Reshaping a minibinder against a Legionella zinc metalloprotease

A lone tryptophan marks this site on a Legionella zinc metalloprotease, sharing a helical stretch with two phenylalanines beside a beta strand.

Target sequence: MKKKCIEIDGISIEITRKAIKNLNMRIYPPDGFVRVSAPFGLNEHFIHQFLQSKKDWIKEKKLQLQQRTPVSKNKLVTGESFYILGKRYRLLILSRAEQAEIKTKKDELCIYINAQTTEQQKQSLLDQWCKLHMTEKLPELIEKWSIIIGVKAKEWRIRKMKTRWGSCNVRAKRICLNLRLIHTPSLCMEYVLVHELVHLLEPSHNKRFYALMNKFMPEWKHYKQLLDSSSFL

Starting 87-residue minibinder: MFELNLSMKDIKKYVKKMWPLLKKIDSGFQSKKERKKDSKKLVNLYLDFLEVVGFNKKEVRKDEKLQKEQFKQLMETFAVLEEEEKQ

A model of the two together, with the target as the first chain:
Amino acid sequence: MKKKCIEIDGISIEITRKAIKNLNMRIYPPDGFVRVSAPFGLNEHFIHQFLQSKKDWIKEKKLQLQQRTPVSKNKLVTGESFYILGKRYRLLILSRAEQAEIKTKKDELCIYINAQTTEQQKQSLLDQWCKLHMTEKLPELIEKWSIIIGVKAKEWRIRKMKTRWGSCNVRAKRICLNLRLIHTPSLCMEYVLVHELVHLLEPSHNKRFYALMNKFMPEWKHYKQLLDSSSFL
Amino acid sequence: MFELNLSMKDIKKYVKKMWPLLKKIDSGFQSKKERKKDSKKLVNLYLDFLEVVGFNKKEVRKDEKLQKEQFKQLMETFAVLEEEEKQ
């Protein structure tokens, strides 16, 4: 079905007709994109009136999302909460040592810097640490799920991706996971891994794909919802 | 992500209550007093409906033109749904 866009007080709203029972309006991070899914039989003018009646609510929620600081855009200052696979760390920025490094102590993530370390270098150091940490955890999970699902990828990579949590090149049998998954709960990362591995059995998001997801990870919708509600991308 | 849902089931329930009253008012068989009484019932049902669907009842109470416009739009919207239900 064709998507239609309308504008209310400068707010663009996308409306899609679907075979559903209820009208749903969702406002997505990070930019506050507004999407409405409406039943086929619902009058267009009624939808417009409903949206007009909610315009102040929409404006408020868009502002809340736009004012949020994504985890990847954190200031990297002492005292900040930093999440690694669902575990909360307190960030400590420490001055010493000739060589910058990152260490963990129980509930603290210590970033050792020197006087010449820039904010960009701190972020790069953290990205490198996150990639190494994720590279360390993934082989075990990939082996586990490859056995359970009955597939084997020829290659896997970790990349910083802007618009998706993962991808699968079915022809090359290559899966790619987003580096930002390191900041999500571990089971969210597992969900994305399973999702991309299942694409080796069913390339399209159809009834068979979701039946396989239900079989291998019955709780997958919960983790998808957690990822969709986050501002990590 | 923020989400709002509007239940079509609840909407249909109120339309089924309001539609017969509207037919009676338009029938031409009512006295002036009966029409006033049924019209008051219809407005009360509409106000209850606004509360269920989460429209701003305060703004609607203050603006009679808005009340009439929204009610007219609602009835037009659900006339089609009632016909499909008879199928």

All structures and binding changes here are computed from modelled interfaces, not measured. Each variant makes swaps in the parent, the best binder so far.

What does Leu6→Lys do in the strand of the starting binder, which has no reliable placement on the target?

Result: Predicted binding is reduced, and the swap is dropped. The variant cannot be placed either, so contacts offer no explanation.

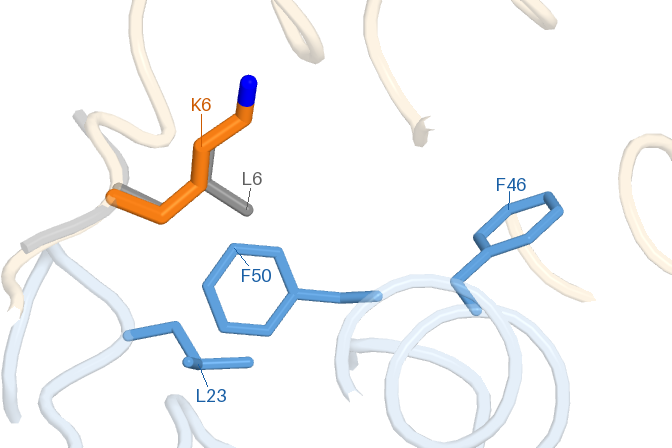
Leu6→Lys, with the old side chain gray, the new one orange, and target Leu23, Phe46 and Phe50 blue. These views use one predicted model apiece and draw its polar contacts as dashes; the description keeps to bonds found in a majority of the models.

How do Phe2→Gln in the strand and Phe55→Ser in a loop fare, with neither phenylalanine's contacts known?

Result: The pair underperforms in silico and is discarded. Placement remains uncertain, and neither swap can be singled out.

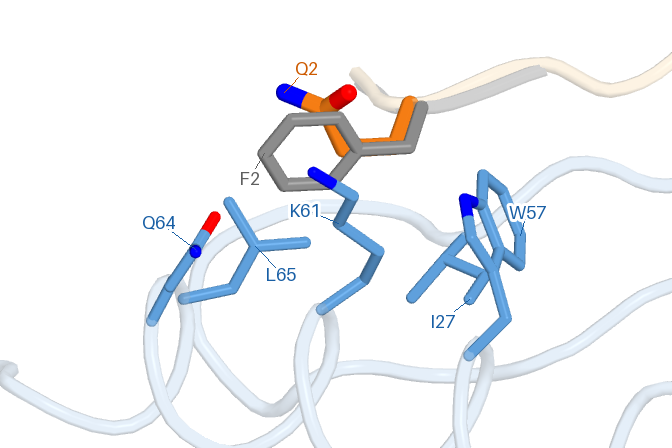
Phe2→Gln near target Ile27, Trp57 and Leu65.

What if the same parent's strand takes Leu6→Pro?

Result: The swap is expected to hurt, so leucine stays. No dependable complex emerges, though proline, lacking a backbone NH, generally suits strands poorly.

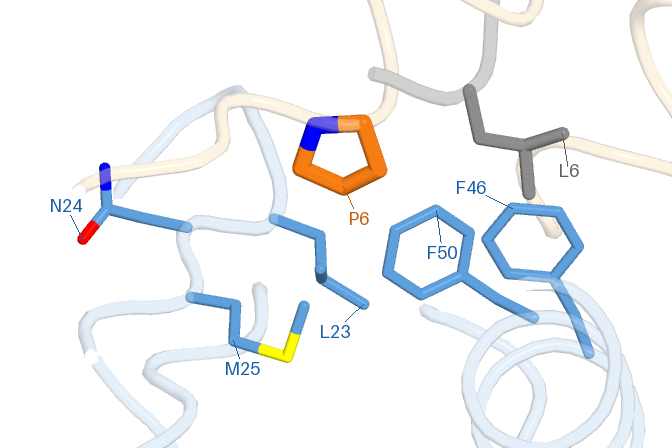
Leu6→Pro near target Leu23, Phe46 and Phe50.

What happens when this unplaced parent receives Ile11→Val in helix 1, Phe55→Asn in the loop, and Thr77→Leu and Val80→Thr in helix 4?

Result: Predicted binding is improved, making this the parent. A defined complex appears, with Leu77 against target Phe46 and Thr80 against target Asn43, His45 and Phe46. Asn55 hydrogen-bonds to target Lys54, while Val11 grazes target Phe46. Covering that aromatic ring plausibly helps, but no swap is isolated.

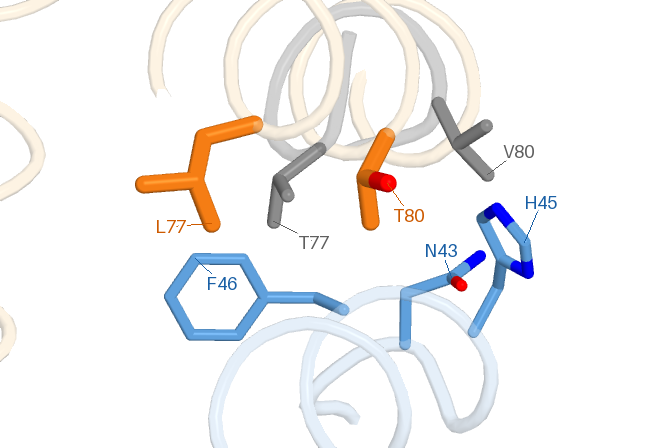
Thr77→Leu and Val80→Thr near target Asn43, His45 and Phe46, with the old binder overlaid on the new pose.

Binder Val53, in helix 2, hydrogen-bonds through its backbone to target Lys54. Does Val53→Ile matter?

Result: Predicted binding is essentially unchanged, and the parent stays. The bond persists, probably because it does not involve the swapped side chain.

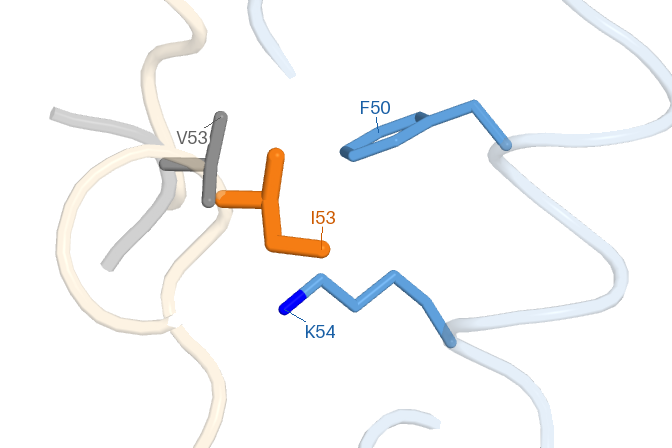
Val53→Ile near target Phe50 and Lys54.

Binder Val11 only brushes target Phe46. What comes of Val11→Trp?

Result: Predicted affinity is lower, so valine remains. The binder loses its defined placement, perhaps because the bulky indole cannot fit here.

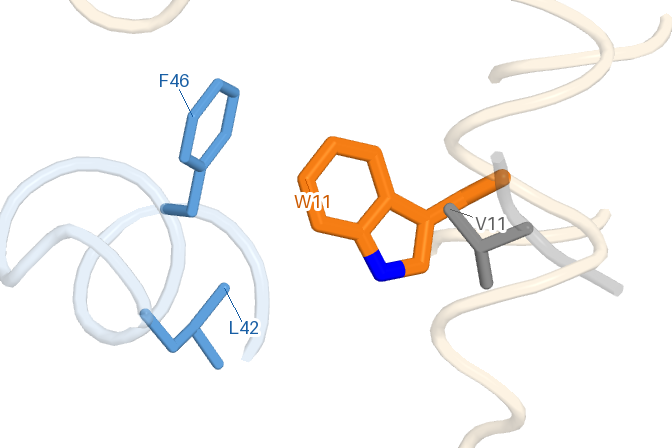
Val11→Trp near target Leu42 and Phe46.

Binder Leu6 pairs backbones with target Leu23 and rests on target Phe46 and Phe50. How does Leu6→Ile compare?

Result: It is favored by the calculation and carried forward. Ile6 keeps the pairing and the Phe50 contact but leaves Phe46. Binder Asn5 now meets target Asn22, while binder Leu4 loses target Phe50 and binder Met8 loses its backbone bond to Asn22. Beta-branched isoleucine may steady the strand while staying hydrophobic, a combination lysine and proline lack.

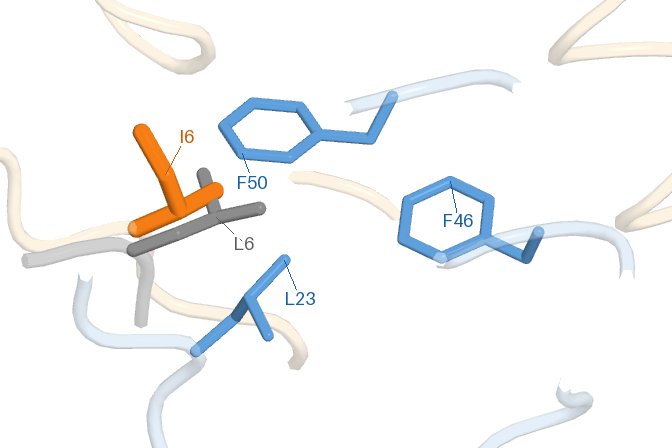
Leu6→Ile near target Leu23, Phe46 and Phe50.

Binder Asn5 touches target Asn22 and hydrogen-bonds to target Asn24, while Ile6 engages target Leu23 and Phe50. What follows from Asn5→Arg with Ile6→Met?

Result: Predicted binding is sharply reduced, and both are rejected. No reliable complex remains. Losing a short polar partner, the strand's beta-branching, or both could be responsible.

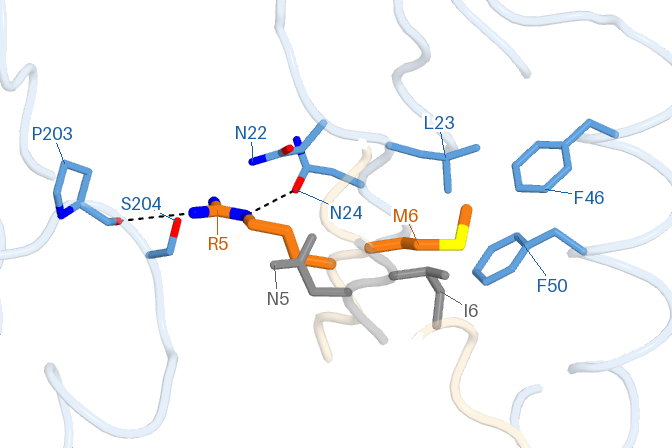
Asn5→Arg and Ile6→Met near target Asn22, Leu23, Asn24 and Phe50.

Binder Val15, in helix 1, makes no lasting target contact. What does Val15→Tyr do?

Result: Predicted affinity is much higher, and this becomes the parent. Tyr15 has no consistent target partner either, although binder Glu76 now touches target Gln49. The contacts hardly explain so large a gain; tyrosine may improve the binder's internal packing.

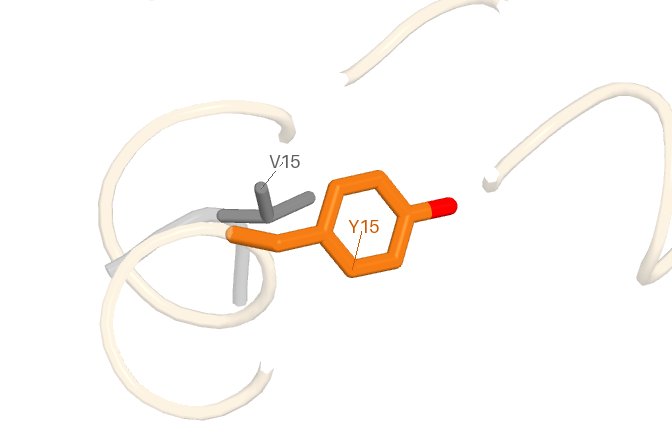
Val15→Tyr, with no target residue close enough to show.

Binder Lys12, in helix 1, lacks a regular target partner, and Gln70, in helix 4, skims target Ser53. What of Lys12→Arg with Gln70→Lys?

Result: The variant outperforms in silico, and both swaps are kept. Arg12 grazes target Leu42, and Lys70 hydrogen-bonds to the Ser53 backbone. Binder Thr80 and Glu84 gain hydrogen bonds with target Asn43, while binder Glu76 leaves target Gln49. These polar links may secure helix 4, though neither swap earns separate credit.

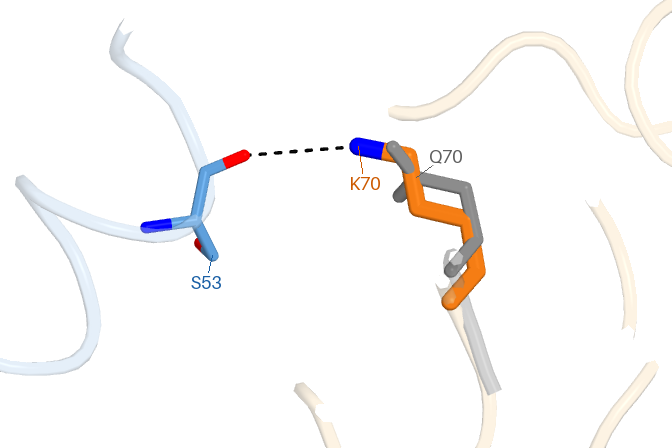
Gln70→Lys beside target Ser53.

Binder Phe2 pairs backbones with target Ile27 and nestles among target Trp57, Lys61, Gln64 and Leu65. Binder Leu4 makes backbone bonds to target Asn24 and Met25 and touches target Met25, Lys54 and Trp57. How do Phe2→Tyr and Leu4→Ile fare?

Result: Predicted affinity stays about level, so neither is adopted. Tyr2 keeps most contacts and hydrogen-bonds to target Gln64 and Arg68, while Ile4 loses the Asn24 bond. Gains and losses may cancel.

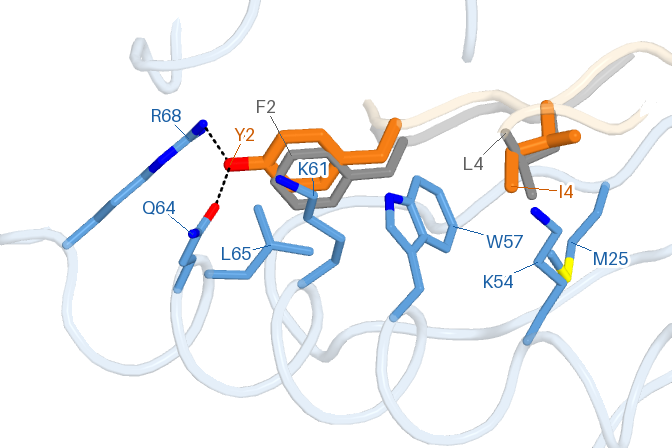
Phe2→Tyr and Leu4→Ile near target Met25, Trp57, Gln64 and Arg68, with the old binder overlaid on the new pose.

The backbone of binder Gly54, in a loop, hydrogen-bonds to target Lys54. What is the effect of Gly54→Asp?

Result: It is disfavored by the calculation and dropped. Despite their opposite charges, Asp54 scarcely meets that lysine. Binder Lys70 loses its bond to target Ser53, although binder Met8 gains contact with target Leu23. The loop may need glycine's conformational freedom.

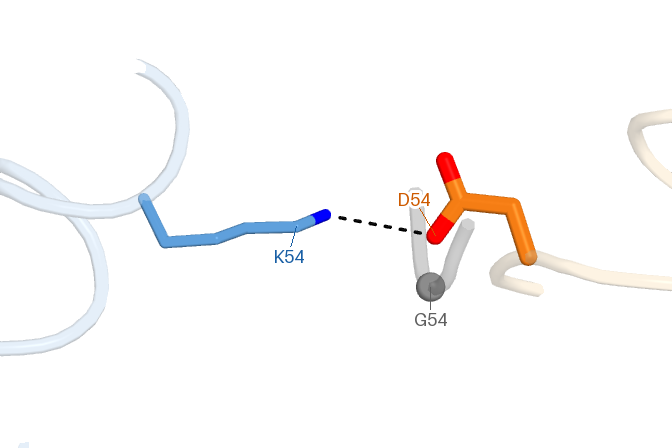
Gly54→Asp beside target Lys54.

Binder Leu77 lies against target Phe46, Gln49 and Phe50. What does Leu77→Phe bring?

Result: Predicted binding is about unchanged, and leucine is retained. Phe77 touches the same residues. Binder Glu76 and Thr80 gain hydrogen bonds to target Gln49, but bonds from binder Thr80 to target Asn43 and binder Glu83 to target His45 disappear. Either hydrophobic side chain seems adequate.

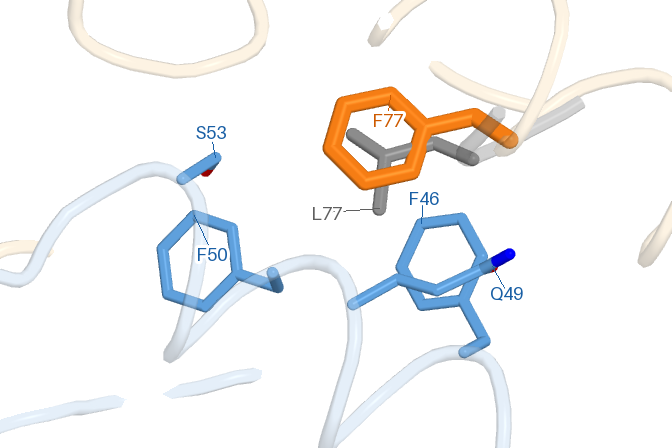
Leu77→Phe near target Phe46, Gln49 and Phe50.

At the binder's tip, Met1 touches target Arg26 and Tyr28. In helix 4, Thr80 and Glu84 hydrogen-bond with target Asn43, Thr80 also meets target His45, Phe46 and Gln49, and Leu81 touches Phe46. What do Met1→Ile, Thr80→Phe, Leu81→Met and Glu84→Phe do together?

Result: The set is expected to hurt greatly and is discarded. Ile1 shifts to target Tyr28 and Pro29, Met81 keeps Phe46, Phe80 leaves it, and Phe84 still touches Asn43. The hydrogen bonds to Asn43 vanish, as does binder Glu83's to His45. Trading polar links for bulky rings is a plausible cause, though not an isolated one.

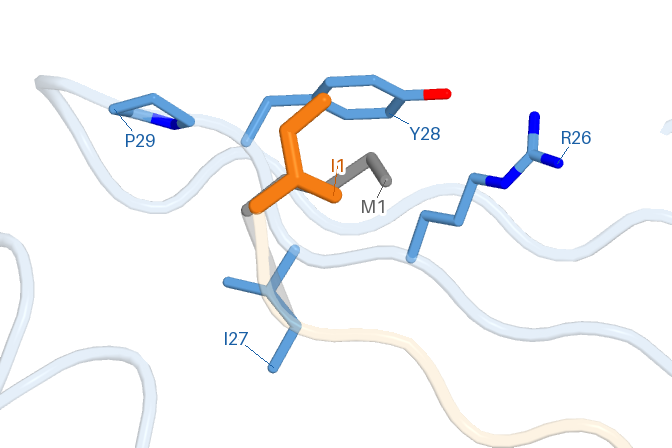
Met1→Ile near target Arg26, Tyr28 and Pro29.

Binder Leu4 and Ile6 pair with the target strand and touch target Trp57 and Phe50 respectively. Binder Val53 bonds to target Lys54, and Glu84 to target Asn43. What happens with Leu4→Val, Ile6→Gln, Val53→Leu and Glu84→Ile?

Result: Predicted affinity is far lower, and the parent stands. The binder can no longer be placed reliably. Polar glutamine beside target Phe50 is one suspect, but any of the swaps may contribute.

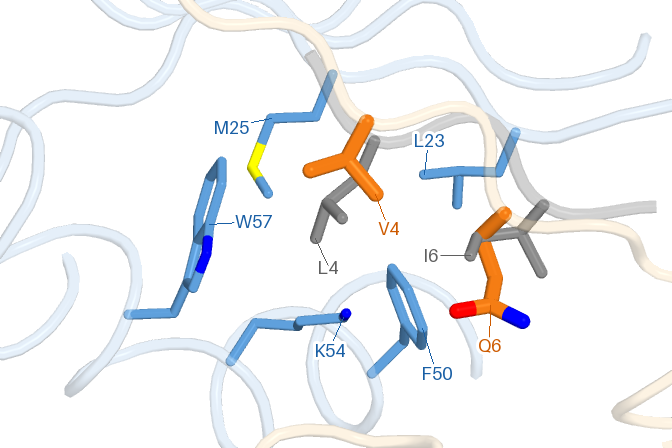
Leu4→Val and Ile6→Gln near target Leu23, Met25, Phe50 and Trp57.

The best design carries Leu6→Ile, Ile11→Val, Lys12→Arg, Val15→Tyr, Phe55→Asn, Gln70→Lys, Thr77→Leu and Val80→Thr. Its interface is modelled with confidence, and predicted binding is greatly improved over the start.

Final sequence: MFELNISMKDVRKYYKKMWPLLKKIDSGFQSKKERKKDSKKLVNLYLDFLEVVGNNKKEVRKDEKLQKEKFKQLMELFATLEEEEKQ

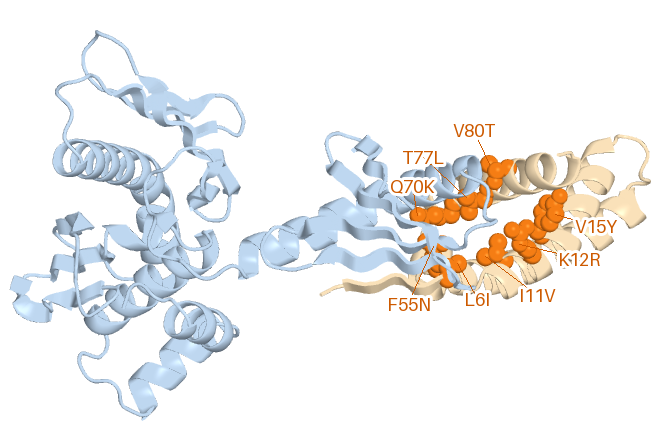
The final complex, with the target pale blue, the binder pale orange, and side chains that differ from the start as orange spheres.

The predictions favor a binder strand that pairs with target Leu23, Met25 and Ile27. That strand presents an aromatic ring at position 2 and an aliphatic side chain at 4 to target Trp57, and isoleucine at 6 to target Phe50. Between them, binder Glu3 forms a salt bridge with target Arg26, and Asn5 hydrogen-bonds to target Asn24.

They also favor hydrophobic cover for target Phe46 from binder Met8, Val11, Leu81 and leucine or phenylalanine at 77. Polar binder residues border this patch: Asn55 reaches target Lys54, Lys70 target Ser53, Glu83 target His45, and Thr80 and Glu84 target Asn43. Tyrosine at binder position 15 appears to help indirectly.

The calculation disfavors lysine or proline at binder position 6, tryptophan at 11 and aspartate in place of Gly54. Less certainly, because the swaps come in groups, it argues against methionine or glutamine at 6, arginine at 5, and large hydrophobic side chains at 80 and 84.